Side-chain replacements in a nanobody against antitoxin PezA

Target, antitoxin PezA: MTQGERVREVRKALGLTLEKFGDKIGMKKNSVSQIENGKNNVTDANIKAICREFNVDYIWLTTGDGEMFVDSDDDFIEKIDRIMAGESDIRKNAIKALVNASTEDIEALERLIDLYLQAKNEKD

Starting nanobody, numbered sequentially along its chain: QLQLVESGGGLVQAGGSLRLSCTASGSTNRMGWFRQGPGKEREFVAYIVLKSGLTFYADSVKGRFTISRDNAKNTLYLQMNSLKSEDTAVYYCAAQREPRDGDLVWGKGTRVTVSS

The predicted pose of the binder on its target:
């Protein structure tokens, strides 16, 4: 399977038309068709955009090995790890609070968010 | 900048073994090995997702090569057993900092020559 054929498989897996797929990554419908059909190469810029926008695994896209999509848990855990390794006490403390929160605490937070949204909508 | 330094390449007889090492200067999410044989395109060998330990191998090396990581030393290994002349190549360490990176950071490579 060529890289262009794998790009097509990503688009089909997401249920997107050539136009909707292209819109997400800054490409015209015909340009997407040309890379899928092998008439144009999949550029480095195309690869970066596809990986970022659609959560596509770089190794799979370029080699065909592994899984099409990055595991969402892996991506989430990496973001948490970066925050905990960083210097922002506010972000670290927010994560710690959420990890340690009870279901009761989370439900209370949800109620407060609902009240905020209600107040915001009345301001219209 | 993330830097990758490979070592462990050399000359080995067919059927022999070698262990390659790659030390990363910073945090990585995924690491792997690629190789480029004489007159061939660079090809995938193996990679590991560092957090989960999930591994993937090219069909040509399954059962013979093992990828692993020493987290304390920030070092990636490739244990190569039952080496064949077809395994002769420059082996490159590669890494991604984030799971959704659309490119790889590359090492300089280490030469492996398998003599018959």
């Amino acid at each position: 399977m060529t890289q262009g054929e794998r790009v097509r498989e990503v688009r089909k897996a997401l249920g997107l038309t050539l136009e909707k797929f292209g819109d997400k990554i800054g490409m015209k419908k015909n340009s997407v068709s040309q890379i899928e059909n092998g008439k144009n190469n999949v550029t480095d810029a195309n690869i970066k955009a596809i990986c970022r926008e659609f959560n596509v695994d770089y190794i799979w896209l370029t080699t065909g090995d592994g899984e099409m999509f990055v595991d969402s848990d892996d991506d989430f855990i990496e973001k948490i790890d970066r925050i905990m390794a960083g210097e922002s006490d506010i972000r670290k403390n927010a994560i710690k609070a959420l990890v340690n929160a009870s279901t009761e605490d989370i439900e209370a937070l949800e109620r407060l968010i609902d009240l905020y949204l209600q107040a915001k909508n009345e301001k219209d | 900048q993330l830097q990758l330094v490979e070592s462990g390449g050399g000359l080995v007889q067919a059927g022999g073994s070698l262990r390659l090492s790659c030390t990363a200067s910073g945090s990585t999410n995924r690491m792997g090995w690629f190789r480029q044989g004489p007159g061939k395109e660079r090809e995938f060998v193996a990679y590991i997702v560092l957090k989960s330990g999930l591994t993937f191998y090219a069909d040509s090396v399954k059962g013979r090569f093992t990828i692993s990581r020493d987290n304390a030393k920030n070092t990636l290994y490739l244990q190569m057993n039952s080496l064949k002349s077809e395994d002769t190549a420059v082996y490159y360490c590669a890494a991604q900092r984030e799971p959704r990176d659309g490119d790889l950071v590359w090492g300089k490579g280490t030469r492996v020559t398998v003599s018959s």

All structures and binding outcomes here are computer predictions, not measurements.

Round 1. The binder receives arginine in place of Lys51, which forms a salt bridge with the target's Asp81. For this binder, the replacement is predicted to hinder binding, so the starting design stays. No reliable bound structure emerges. The positive charge is preserved, which suggests that arginine's larger, flatter tip is harder to accommodate in this particular design.

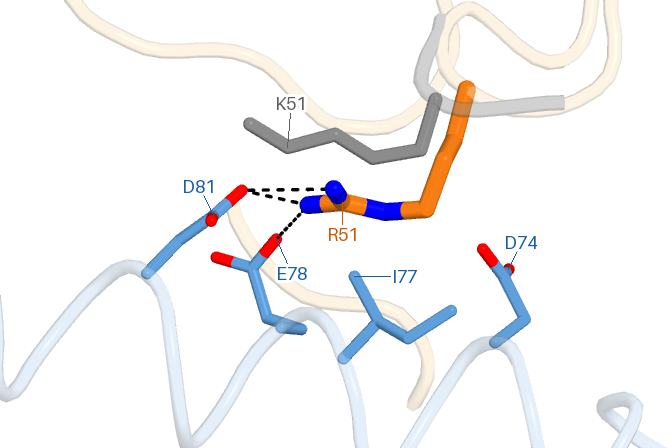
Arginine (orange) in place of binder Lys51 (gray), with target Asp74, Ile77, Glu78 and Asp81 in blue. In every panel, a dashed line is a polar contact in that particular model; a bond that most other predictions lack is treated as absent in the text.

Round 2. Arginine goes in place of the binder's Asp101, a salt-bridge partner of target Arg52. The variant behaves in the model as a compromised binder and is set aside. Its position on the target is uncertain, but a likely cause is that the charge reversal turns attraction to Arg52 into repulsion.

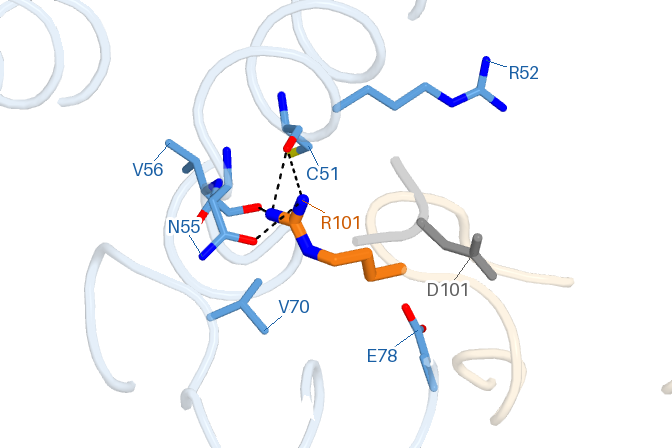
Arginine in place of binder Asp101, with target residues including Cys51, Arg52, Asn55 and Glu78.

Round 3. The binder takes arginine in place of Glu98, which makes salt bridges with target Arg52 and Arg82 and rests against the latter. If this replacement is built in, the target is expected to find the binder an essentially unchanged partner, and the starting design remains the best so far. Arg98 lies against target Glu78 and Arg82, while the old bridges disappear, along with the one from binder Asp101 to Arg52. The new packing beside an acidic residue may offset those losses.

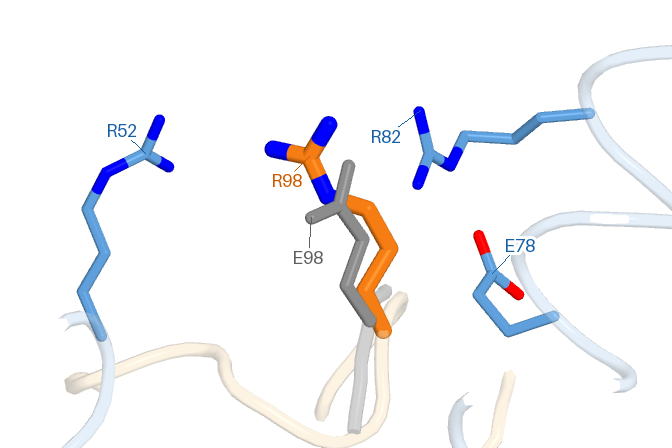
Arginine in place of binder Glu98, with target Arg52, Glu78 and Arg82.

Round 4. This round puts arginine in place of binder Pro99 and glutamine in place of Gly102. The proline sits against target Asp74, Asp75 and Glu78, and the glycine grazes target Ile47, Lys48, Cys51 and Tyr58. The predicted result is a far weaker hit than the best design so far, and neither replacement is kept. No dependable complex is found. Losing proline's rigidity or crowding the glycine site could each distort the binding loop, and this pair cannot separate the two effects.

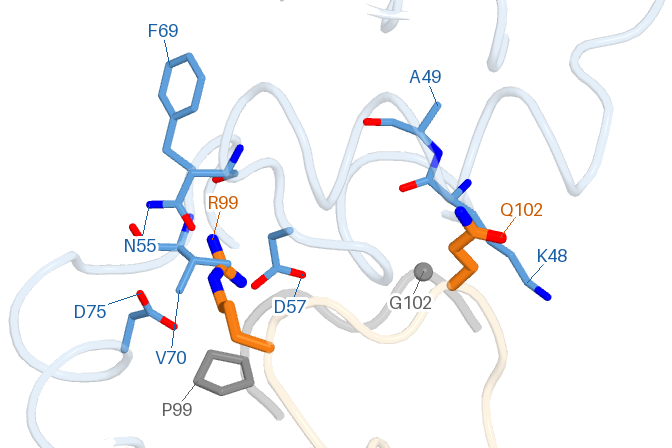
Arginine and glutamine in place of binder Pro99 and Gly102, overlaid on the earlier design's pose, with target residues including Lys48, Asn55, Asp57 and Asp75.

Round 5. Lysine goes in place of the binder's Leu104, which nestles against target Tyr58 and Ile59. With lysine here, the binder is predicted to grip the target less well, so leucine stays. The new contacts are uncertain, but a charged amine is costly to remove from water and probably suits this hydrophobic patch poorly.

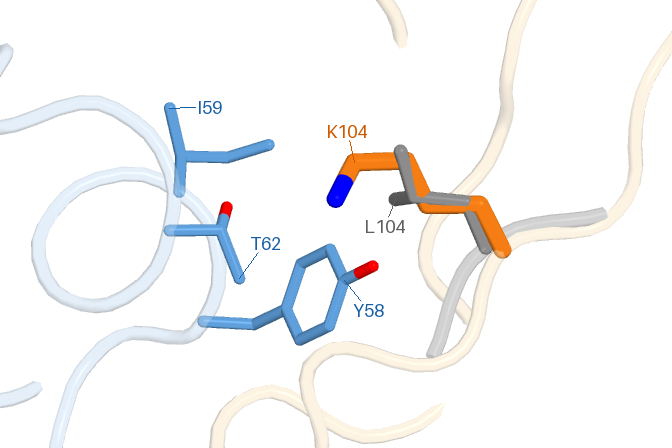
Lysine in place of binder Leu104, overlaid on the earlier design's pose, with target Tyr58, Ile59 and Thr62.

Round 6. The binder gets histidine in place of Asn29, which hydrogen-bonds to target Glu78, and tryptophan in place of Leu104, the neighbor of target Tyr58 and Ile59. Together they are predicted to hinder binding severely, and both are dropped. The model cannot place the variant with confidence. Tryptophan may be too bulky for the space leucine fills, although histidine could also be responsible.

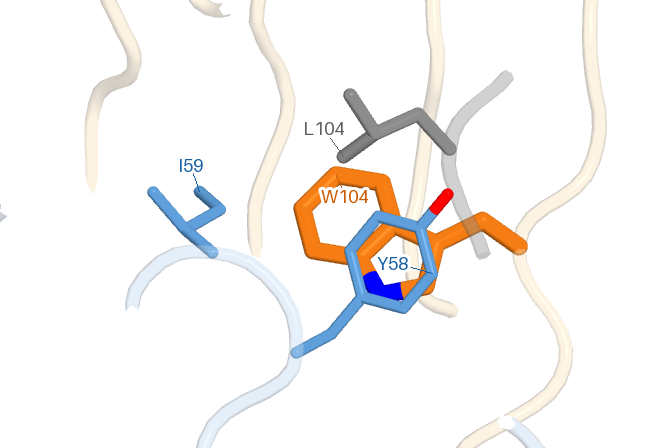
Tryptophan in place of binder Leu104, with target Tyr58 and Ile59.

Round 7. Glutamine goes in place of both Gly102 and Asp103 in the binder. The glycine skims target Ile47, Lys48, Cys51 and Tyr58, while the aspartate leans on Lys48 and forms a salt bridge with it. The variant behaves in the model as a badly compromised binder and is discarded. It has no clear binding geometry. A neutral amide cannot maintain the salt bridge, and a side chain at 102 may crowd the target helix, so either replacement could be at fault.

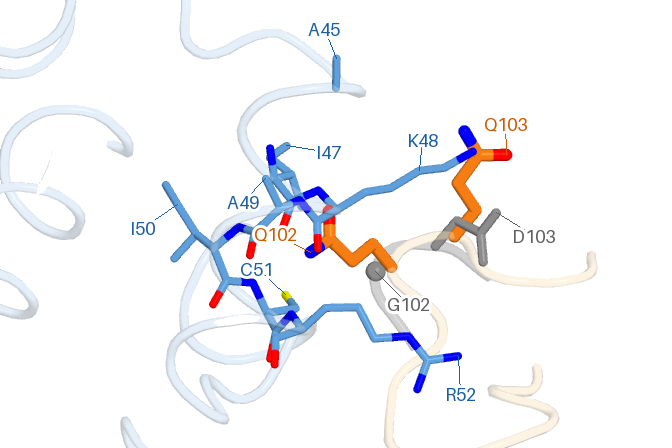
Glutamines in place of binder Gly102 and Asp103, overlaid on the earlier design's pose, with target residues including Ile47, Lys48, Cys51 and Arg52.

Round 8. The binder takes methionine in place of Arg30, which bridges to target Asp57 and Asp74, and valine in place of Gly102, in faint contact with the target around Cys51. With both built in, the target is expected to find it a much looser partner, and neither is carried forward. The bound arrangement is unresolved. Methionine removes a charge that complements the aspartates, and branched valine restricts the backbone, making both plausible contributors.

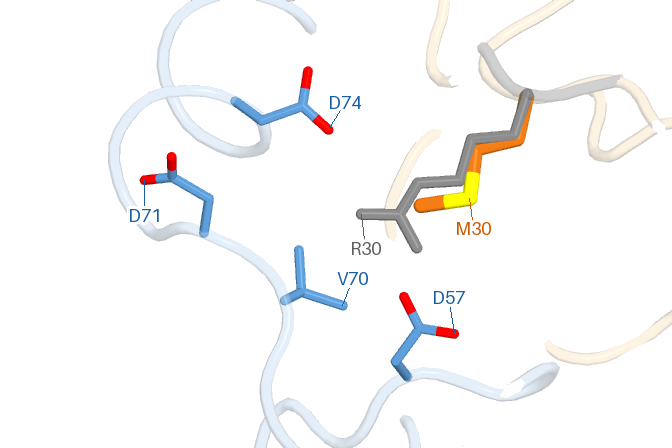
Methionine in place of binder Arg30, overlaid on the earlier design's pose, with target Asp57, Val70, Asp71 and Asp74.

Round 9. Glutamine goes in place of the binder's Arg97, whose backbone hydrogen-bonds to target Arg82. The prediction is a weaker hit than the best design so far, so arginine remains. No trustworthy complex results, and the old contact does not explain the loss, since glutamine offers the same backbone groups.

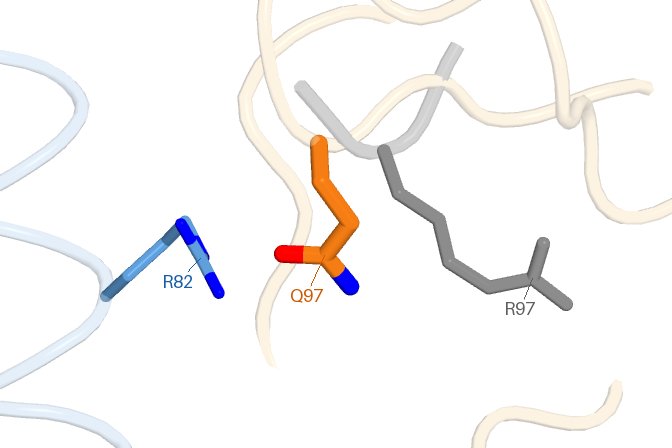
Glutamine in place of binder Arg97, with target Arg82.

Round 10. The binder receives arginine in place of both Lys51 and Glu98. The lysine pairs with target Asp81, and the glutamate with target Arg52 and Arg82. With both replacements, the binder is predicted to grip the target better, and it becomes the best design so far. Arg51 now forms salt bridges with target Asp71 and Asp74 and lies against Asp74. Arg98 rests on target Glu78, though near the like charge of Arg82, and binder Asp101 loses its bridge to Arg52. Neither replacement helps alone, so the gain belongs to the combination. Perhaps releasing the links to Arg52 lets the binder settle where Arg51 can engage the acidic surface.

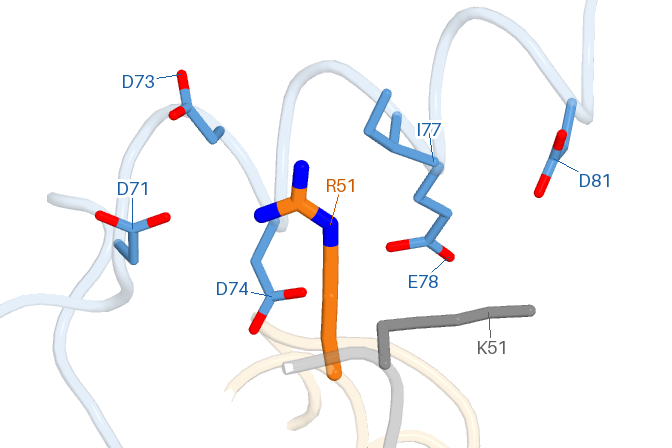
Arginine in place of binder Lys51, with target residues including Asp71, Asp74, Ile77 and Asp81.

Round 11. Proline goes in place of the binder's Phe56, which lies against Gly66 in a target loop. For this binder, the replacement is predicted to be roughly binding-neutral, and it is not adopted. Proline touches Gly66 too, suggesting that this contact does not need an aromatic ring.

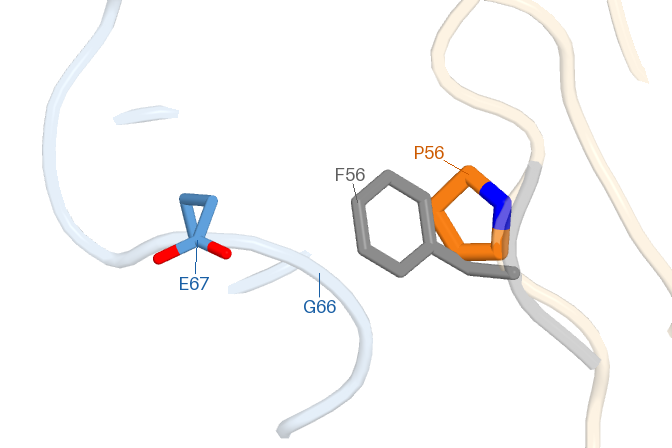
Proline in place of binder Phe56, with target Gly66 and Glu67.

Round 12. The binder takes leucine in place of Gly102, which only brushes target Ile47, Lys48, Cys51 and Tyr58. The variant behaves in the model as a severely compromised binder, and glycine stays. No convincing bound structure appears. Glycine's light contact probably reflects a spot with no room for a large side chain, or a turn that needs its flexibility. The same problem could account for rounds 4, 7 and 8, without clearing the other replacements made there.

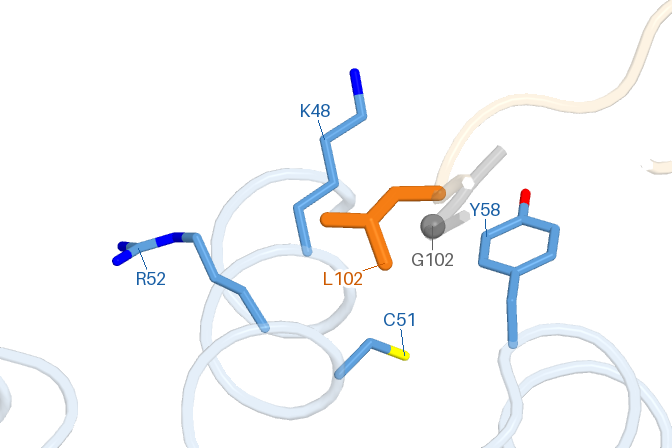
Leucine in place of binder Gly102, with target Lys48, Cys51, Arg52 and Tyr58.

Round 13. Lysine goes in place of the binder's Leu54, which scarcely reaches target Glu67. If this replacement is built in, the target is expected to find the binder a tighter partner, so Lys54 joins Arg51 and Arg98 in the best design so far. The lysine forms a salt bridge with Glu67. The likely benefit is that a marginal nonpolar contact becomes a charge attraction to an acidic loop.

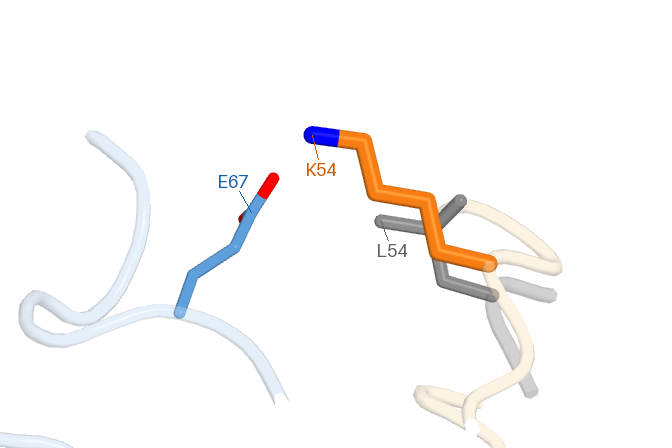
Lysine in place of binder Leu54, with target Glu67.

Round 14. This round puts alanine in place of binder Tyr47, which hydrogen-bonds to target Asp57 and presses against target Ile59. The computed result is a far weaker hit than the best design so far, and tyrosine is retained. Alanine makes no lasting contact. Target Asp74 loses its links to binder Asn29 and Arg30, and target Glu67 its contact with binder Phe56. New packing of binder Arg30 on Ile59 and binder Pro99 on target Asp75 does not compensate. The ring probably both covers Ile59 and steadies the surrounding interface.

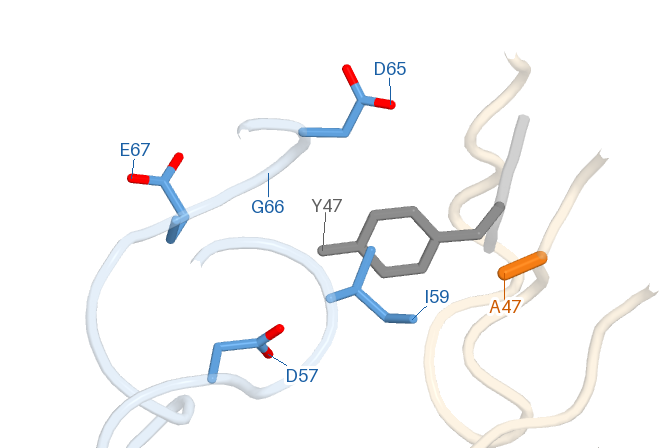
Alanine in place of binder Tyr47, with target Asp57, Ile59, Asp65, Gly66 and Glu67.

Round 15. The binder gets arginine in place of Lys54, the salt-bridge partner of target Glu67, and tyrosine in place of Leu104, which contacts target Tyr58 and Ile59. With this pair, it is predicted to grip the target far worse, and both are dropped. The new contacts cannot be established. Arginine preserves the charge, so suspicion leans toward the large ring at 104, as in round 6, but neither round isolates it.

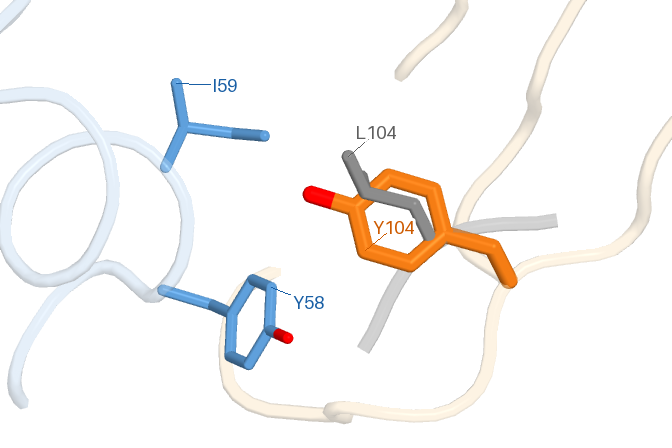
Tyrosine in place of binder Leu104, with target Tyr58 and Ile59.

Round 16. Serine goes in place of binder Arg30, which pairs with target Asp57 and Asp74, and lysine in place of binder Phe56, which in this design touches target Gly66 and Glu67. The replacements are predicted to hinder binding greatly and are not kept. Lys56 still meets Gly66, but Ser30 has no stable partner. The binder also loses the hydrogen bonds from Asn29 to Asp74 and from Tyr47 to Asp57, and the packing of Leu104 on target Ile59. Since position 56 tolerates proline, losing Arg30 seems the likelier cause, though lysine may contribute.

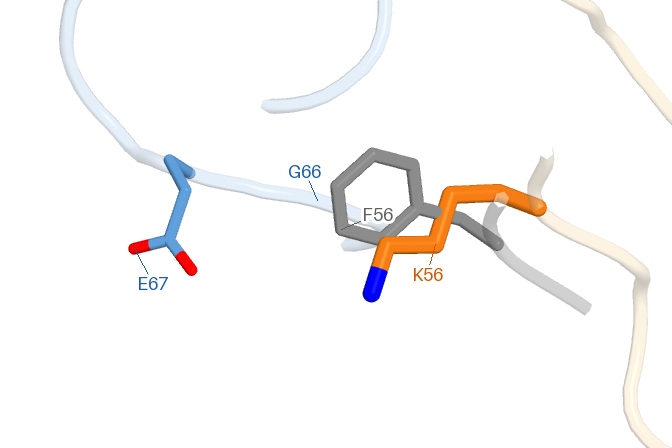
Lysine in place of binder Phe56, with target Gly66 and Glu67.

Round 17. The binder takes tyrosine in place of Arg98 and serine in place of Arg100. Arg98 rests on target Glu78, while Arg100 bridges to target Asp75, lies along target Arg52 and Asn55, and hydrogen-bonds to the Arg52 backbone. The variant behaves in the model as about equivalent to the best design so far, which stays. Tyr98 spreads over target Glu78, Asp81 and Arg82, and Ser100 hydrogen-bonds to Glu78 through both backbone and side chain. Binder Asp101 gains a bridge to Arg82 but approaches the like-charged Glu78, and binder Asn29 loses its bond to target Asp74. Gains and losses appear to cancel.

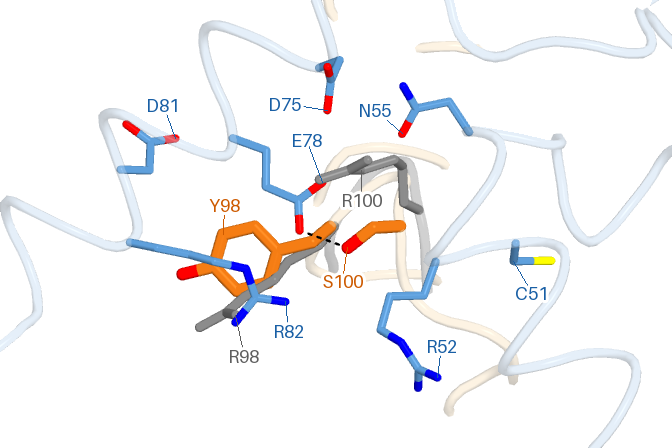
Tyrosine and serine in place of binder Arg98 and Arg100, with target residues including Arg52, Asp75, Glu78, Asp81 and Arg82.

Round 18. Aspartate goes in place of the binder's Lys54, which pairs with target Glu67. With it built in, the target is expected to find the binder a much looser partner, so lysine stays. The model settles on no reliable complex. A negative charge facing Glu67 probably exchanges attraction for repulsion, in keeping with round 13.

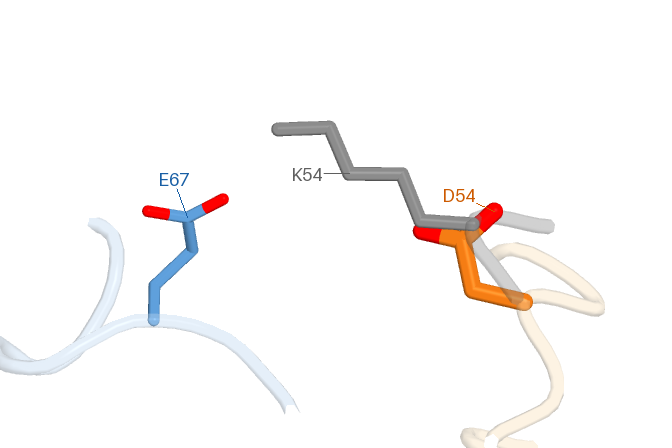
Aspartate in place of binder Lys54, with target Glu67.

Round 19. The binder receives tyrosine in place of Asn29, which in this design hydrogen-bonds to target Asp74. The prediction is a stronger hit than the best design so far, and the replacement is kept. Tyr29 preserves the hydrogen bond and also lies against Asp74. Binder Arg30 gives up its bridge to Asp74 and gains contact with target Ile59, binder Phe56 trades target Glu67 for Asp65, and binder Tyr47 loses its hydrogen bond to target Asp57. The added packing seems to outweigh the lost polar contacts.

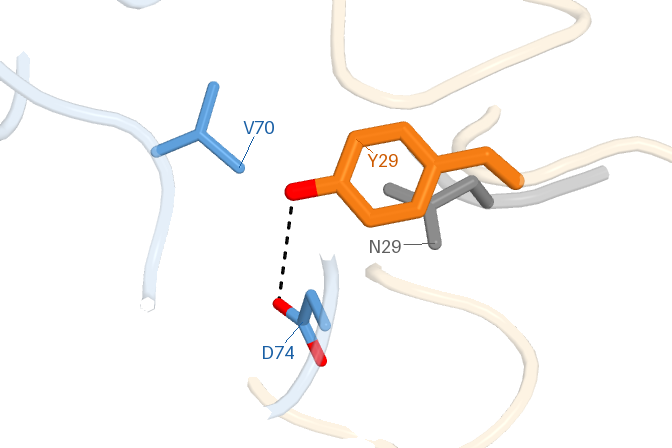
Tyrosine in place of binder Asn29, with target Val70 and Asp74.

The best design overall carries Tyr29, Arg51, Lys54 and Arg98. Its interface is modelled with confidence, and it is predicted to bind far better than the starting nanobody.

Final sequence: QLQLVESGGGLVQAGGSLRLSCTASGSTYRMGWFRQGPGKEREFVAYIVLRSGKTFYADSVKGRFTISRDNAKNTLYLQMNSLKSEDTAVYYCAAQRRPRDGDLVWGKGTRVTVSS

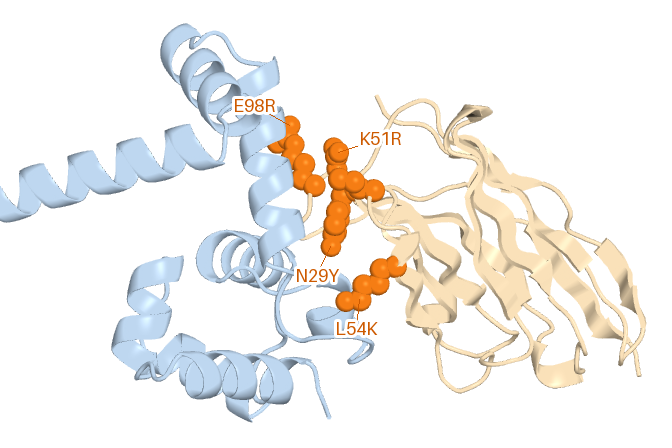
The whole final complex, with the target in pale blue, the binder in pale orange and the side chains that differ from the start as orange spheres.

Against PezA, the predictions favor hydrophobic cover for target Ile59, supplied by binder Phe34, Phe44, Tyr47 and Leu104. Position 47 appears to need its ring more than its hydrogen bond. Position 104 does best with leucine, ahead of lysine and of the paired variants carrying large aromatics.

Around that patch, they favor complementary charges. In the final complex, binder Arg30, Arg51 and Arg100 pair with target Asp57, Asp81 and Asp75, respectively, and binder Asp103 pairs with target Lys48. Arg51, which ends up against target Ile77, changes acidic partners between designs and helps only alongside Arg98. Lysine is favored at binder position 54, although its bridge to target Glu67 is not evident in the final complex. Tyrosine at 29 offers target Asp74 both packing and a hydrogen bond, while binder positions 56, 98 and 100 allow some variation.

The predictions also favor keeping the binder's Gly102 and Arg97, and probably Arg30. They argue against a negative charge at 54, a positive charge at 101 or 104, and trimming position 47 to alanine.